Client: My target is a DUF5655 domain-containing protein from Acetobacteroides, possibly just one domain of it.

Target sequence: MNKLSSLYDEIRNYEKNLVKPCLITKDTDSSFEVWISKGNSSIFFSSIVLLPDRLTIKFNPNIIKDTFDYIPNSSTKYEYQVTETDIERNIDSRIKRTILDVLLFARNKS

Starting nanobody: DVQLQESGGGLVQAGGSLRLSCAASGSFDSEDTYGWWRQAPGKEREFVARINLAGNIELADSVKGRFTISIDSAENTLALQMNRLKPEDTAVYYCFAARWIMYWGQGTQVTVSS

Predicted starting complex, target first:
Amino acid sequence: MNKLSSLYDEIRNYEKNLVKPCLITKDTDSSFEVWISKGNSSIFFSSIVLLPDRLTIKFNPNIIKDTFDYIPNSSTKYEYQVTETDIERNIDSRIKRTILDVLLFARNKS
Amino acid sequence: DVQLQESGGGLVQAGGSLRLSCAASGSFDSEDTYGWWRQAPGKEREFVARINLAGNIELADSVKGRFTISIDSAENTLALQMNRLKPEDTAVYYCFAARWIMYWGQGTQVTVSS
Repeated sequence: MNKLSSLYDEIRNYEKNLVKPCLITKDTDSSFEVWISKGNSSIFFSSIVLLPDRLTIKFNPNIIKDTFDYIPNSSTKYEYQVTETDIERNIDSRIKRTILDVLLFARNKS
Repeated sequence: DVQLQESGGGLVQAGGSLRLSCAASGSFDSEDTYGWWRQAPGKEREFVARINLAGNIELADSVKGRFTISIDSAENTLALQMNRLKPEDTAVYYCFAARWIMYWGQGTQVTVSS
């Protein structure tokens, strides 16, 4: 199991325990997608995709702040990419903190 | 808000077919995903199928080869053709529309008798 796959499993499990009540719309070895359940609707929270050379993390742009920029190689302020080099630089705790901050921001907006 | 209304549910014998329809209050959007989930009594809601206007389709493994999903943009409806129905397909079927928020219909009952 490589570093990217281990991080994917770690982040997926972190979100499963953190985002409740939720609707999980994908949960495979390489793709995870979770929505916040809210009344008769659900609000997209995050999508995580494991690729051979990177882990991608996408958040709902309507629940994320500009200051969530600890994840390098961002193509947009709500889409992030993580390589093995980034993991070697010990950024995984920043990823979990960002996920928590996004969730708390999303809950307070409602 | 998108309002969705399902129709076409009912009672059918195992091996039979049903066609579900979902009428949307607004025009279908190229950025949205549409589809169906179902919920059997005492169980959690289960993904069935989804489609977008580009024609990308995903079906749950349990319904592949038996169910077909389609959009009729002229009629502004989403359809689920269900063939070779099994008692295990008995559920309330909900249509949905989703981009950043997922909206649900009120559901239509499908009952498959053995």

How does the nanobody sit?

Consultant: It binds mainly through CDR3 in the model. The backbones of binder W100 and M102 hydrogen-bond to target F44 and S42, like paired strands. W100 also rests against target F44, K58, N60 and P61, while binder W37, A98, M102 and W104 cover the patch formed by target L23, T25 and W35. Numbering is sequential along each chain, not an antibody scheme. All structures and binding effects here are computed, not measured.

Client: What does R50->E + R99->F do to the binder?

Consultant: Predicted binding is improved. R50, in CDR2, sits near target K26, so replacing it plausibly relieves repulsion between positive charges, although E50 finds no lasting partner. F99, like the arginine, only grazes target W35 and F44. Neither change can be credited alone, and both enter the baseline.

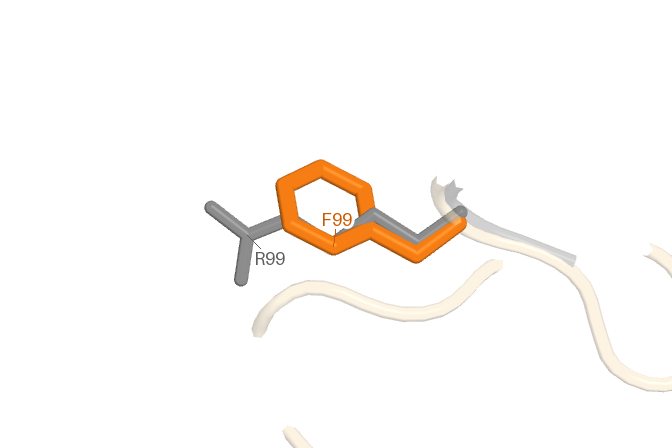
R99->F is shown with the old side chain gray and the new orange; target residues, blue in close-ups, are too distant to appear here. Each close-up shows one of several predicted models, with close polar atoms joined by dashes; a bond that most other predictions lack is treated as absent in the text.

Client: And W100->L + M102->G?

Consultant: Predicted affinity is far lower, and no reliable pose emerges. Leucine offers less surface to target F44, N60 and P61, and glycine has no side chain to cover L23 and W35. Either loss could be responsible. The baseline stays.

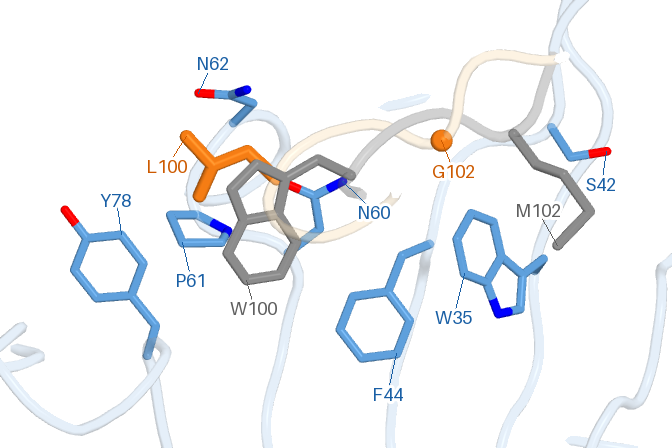
W100->L + M102->G is shown with target W35, S42, F44, N60 and P61.

Client: What about M102->W?

Consultant: The modelled interaction gets stronger. Tryptophan keeps methionine's contacts with target L23, W35 and S42, including the backbone bond, and also reaches T25. Its broad ring probably covers this patch more fully, outweighing a lost hydrogen bond from binder W100 to target N60. W102 joins the baseline.

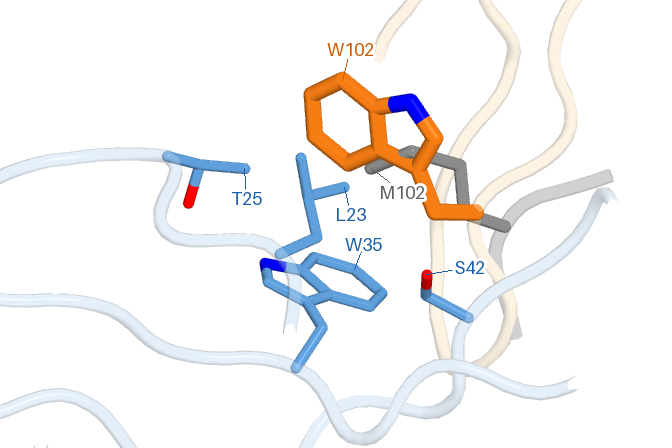
M102->W is shown with target L23, T25, W35 and S42.

Client: How does F99->W + I101->V fare?

Consultant: Predicted binding is sharply reduced, with no trustworthy placement. Both original residues touch the target only lightly, F99 at W35 and F44, and I101 at W35 and S41 to I43. They flank binder W100, so the changes may disturb the loop's shape. We keep neither.

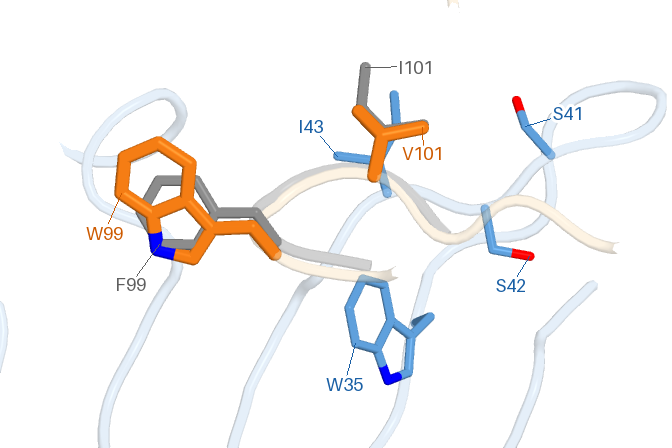
F99->W + I101->V is shown with target W35, S41, S42 and I43.

Client: And F99->L + I101->P?

Consultant: This candidate has much lower predicted affinity and an uncertain pose. Proline restricts the backbone between the two binder residues that pair with target F44 and S42. That could spoil the pairing, though leucine may contribute too.

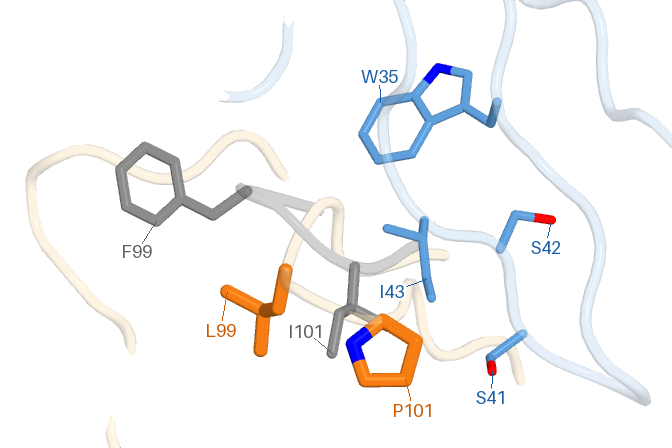
F99->L + I101->P, laid onto the earlier design's pose, is shown with target W35, S41, S42 and I43.

Client: What happens with I101->W?

Consultant: The modelled interaction gets far weaker, and the binder has no dependable position. Isoleucine just skims target S41 to I43, where a rigid double ring may be hard to accommodate.

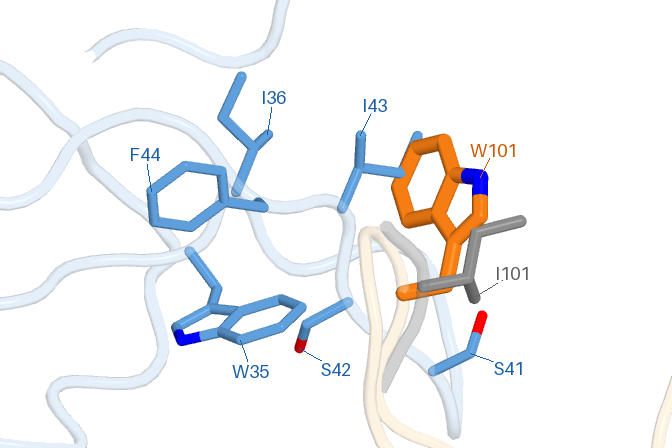
I101->W, laid onto the earlier design's pose, is shown with target W35, I36 and S41 to F44.

Client: What about Y103->F?

Consultant: Predicted binding is greatly reduced. Binder Y103 lies against target S41, whereas phenylalanine hardly reaches it. Only the hydroxyl differs, suggesting that it helps seat the ring, but this small contact change does not fully explain the drop.

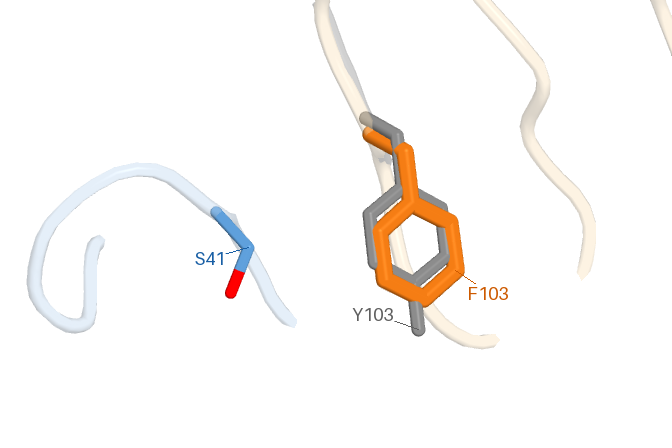
Y103->F is shown with target S41.

Client: And A98->S?

Consultant: Predicted affinity falls a long way. Serine presses against target W35, which alanine only brushes in the baseline. Its hydroxyl may be unwelcome in a tight, nonpolar spot, so closer contact need not help.

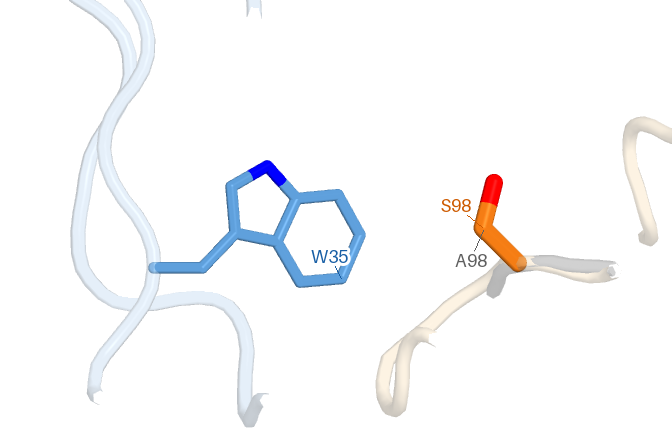
A98->S is shown with target W35.

Client: How about F99->L + W102->F?

Consultant: The modelled interaction gets much weaker, leaving the pose unresolved. Phenylalanine may cover target L23, T25 and W35 less well than tryptophan, but this candidate cannot separate that from the change at 99.

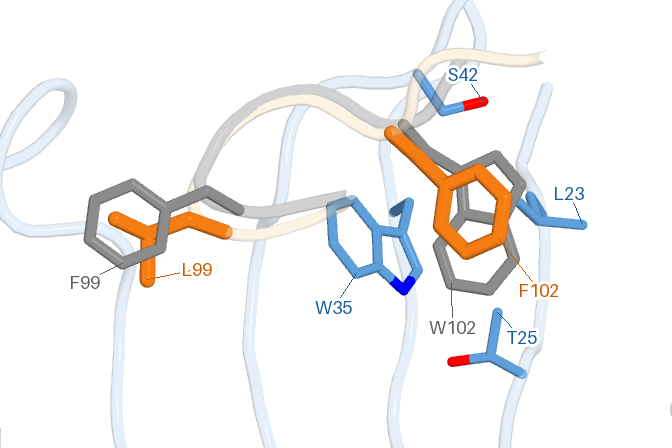
F99->L + W102->F is shown with target L23, T25, W35 and S42.

Client: And F99->P + W102->M?

Consultant: Predicted binding is heavily reduced, without a credible pose. Methionine gives up tryptophan's reach to target T25, yet an earlier baseline docks with it. That points to proline, which may distort the backbone leading into binder W100.

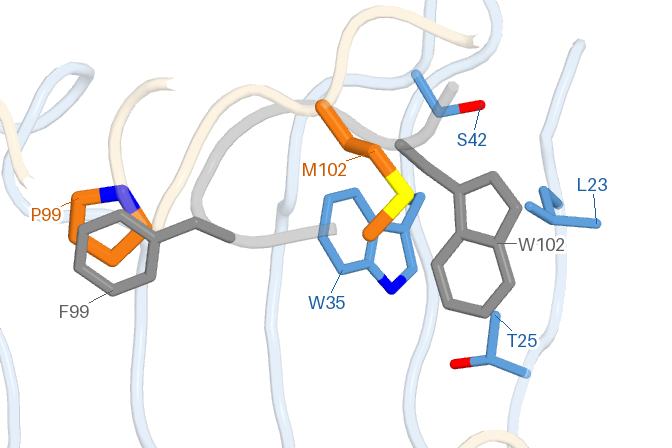
F99->P + W102->M is shown with target L23, T25, W35 and S42.

Client: What does F99->L do alone?

Consultant: Predicted affinity is lower. Leucine grazes target W35 and F44 just as phenylalanine does, so the contacts offer no explanation. The loss is milder than in the paired candidates, suggesting that P101 and F102 each add a cost. F99 stays.

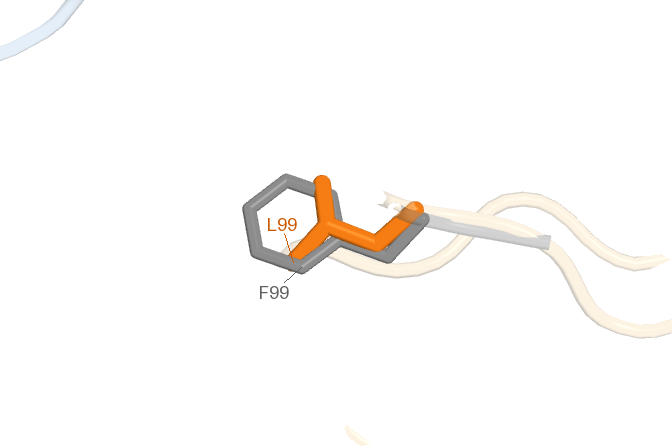
F99->L is shown with no target residue near enough to draw.

Client: What about I101->M?

Consultant: Predicted binding is reduced by a wide margin. Methionine settles against target S42 and I43, which isoleucine scarcely meets. Its longer chain might unsettle the neighbouring backbone pairing, but the contacts do not establish that.

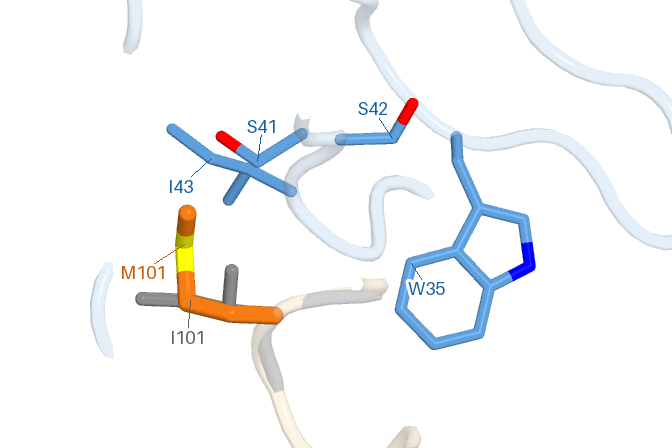
I101->M is shown with target W35, S41, S42 and I43.

Client: And I101->Y?

Consultant: The modelled interaction gets weaker, although tyrosine rests on target I43 in place of isoleucine's glancing contacts. It costs less than the smaller methionine, so size alone cannot explain this position. The baseline holds.

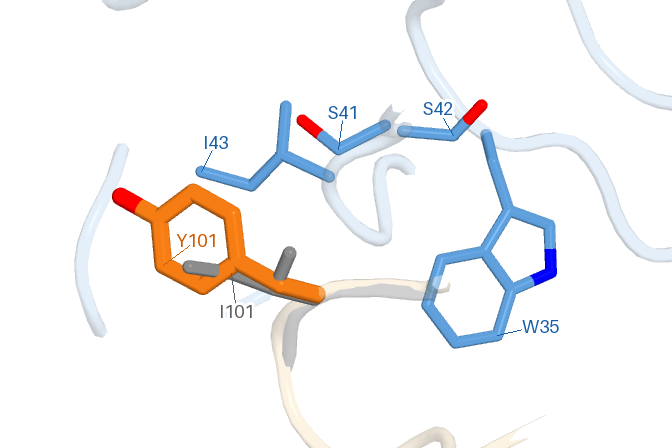
I101->Y is shown with target W35, S41, S42 and I43.

Client: How does D32->Y + I101->T turn out?

Consultant: Predicted affinity is higher. Threonine sits against target I43, and being short and branched near the backbone, it may suit a strand-like loop. Position 32, in the binder's CDR1, has no persistent target contact before or after, though it could act indirectly. Both are carried forward, with their separate effects unknown.

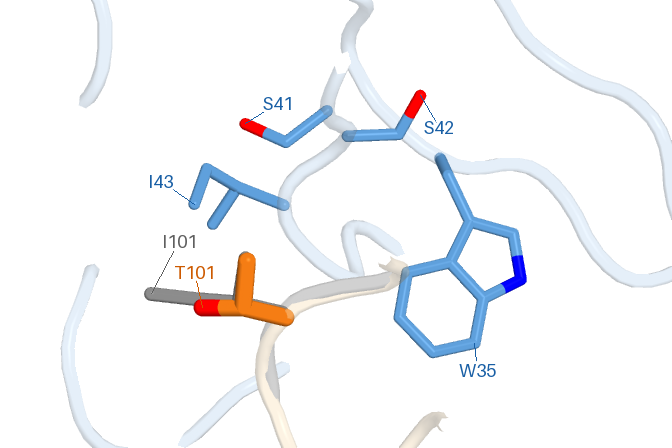
I101->T is shown with target W35, S41, S42 and I43.

Client: What about W100->F?

Consultant: Predicted binding is drastically reduced, and no convincing pose remains. Tryptophan spans target F44, N60 and P61 while its backbone bonds to F44. A single ring seems insufficient to anchor that arrangement, so W100 stays.

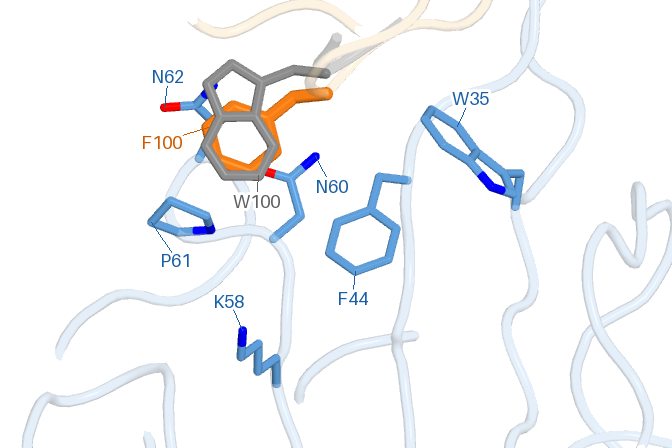
W100->F is shown with target W35, F44, K58, N60, P61 and N62.

Client: And A98->G?

Consultant: The modelled interaction gets stronger. The contact that A98 by now makes with target W35 disappears, and binder W102 no longer packs against S42. However, framework W104 gains packing and backbone hydrogen bonds with target N40. Removing the methyl may give the loop room or flexibility to settle, consistent with serine's poor result. G98 enters the baseline.

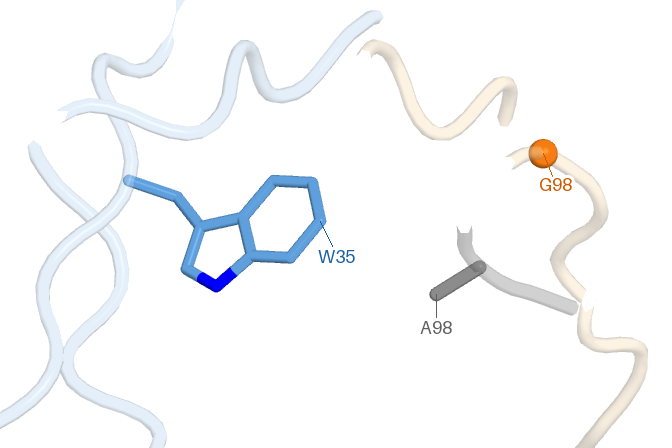
A98->G is shown with target W35.

Client: What does F99->W + T101->D give?

Consultant: Predicted affinity is much lower. W99 only skims target W35, as F99 does. Aspartate lies against target I43, more closely than threonine in this baseline, and binder Y103 gains contact with S41. A charge beside nonpolar I43 may be costly, but tryptophan could share the blame. Neither is kept.

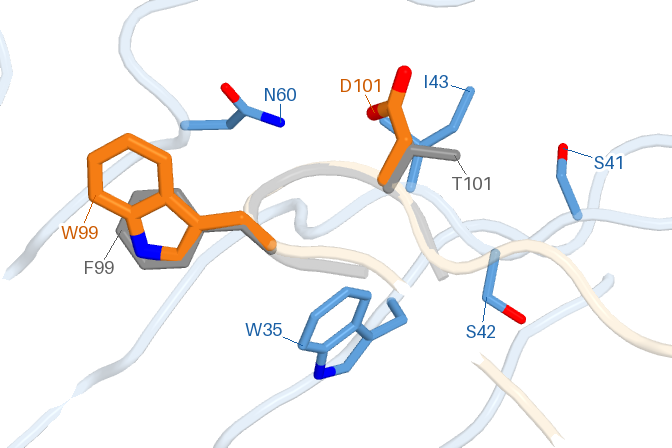
F99->W + T101->D is shown with target W35, S41, S42, I43 and N60.

Client: Which design comes out best overall?

Consultant: The one carrying D32->Y + R50->E + A98->G + R99->F + I101->T + M102->W. Its predicted binding is greatly improved over the start, and the interface is modelled with confidence.

Final sequence: DVQLQESGGGLVQAGGSLRLSCAASGSFDSEYTYGWWRQAPGKEREFVAEINLAGNIELADSVKGRFTISIDSAENTLALQMNRLKPEDTAVYYCFAGFWTWYWGQGTQVTVSS

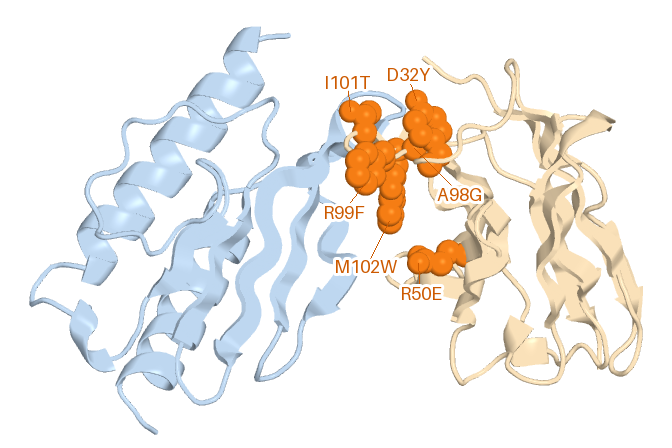
The final complex is shown with the target pale blue, the binder pale orange and the changed side chains as orange spheres.

Client: So what does this target want from a binder?

Consultant: The predictions favor a CDR3 backbone paired with target S42 and F44, anchored by two tryptophans. Binder W100 covers target F44, K58, N60 and P61, while W102 covers L23, T25 and W35. Framework tryptophans complete the interface, W37 on target L23 and T25, and W104 on L23, N40 and S41.

Around them, the predictions favor glycine at binder 98, phenylalanine at 99 and tyrosine at 103. T101, Y32 and E50 are supported only as parts of paired changes, with E50 removing a positive charge near target K26. They disfavor smaller side chains at 100 or 102, serine at 98, leucine at 99, proline beside W100, and methionine, tyrosine or tryptophan at 101.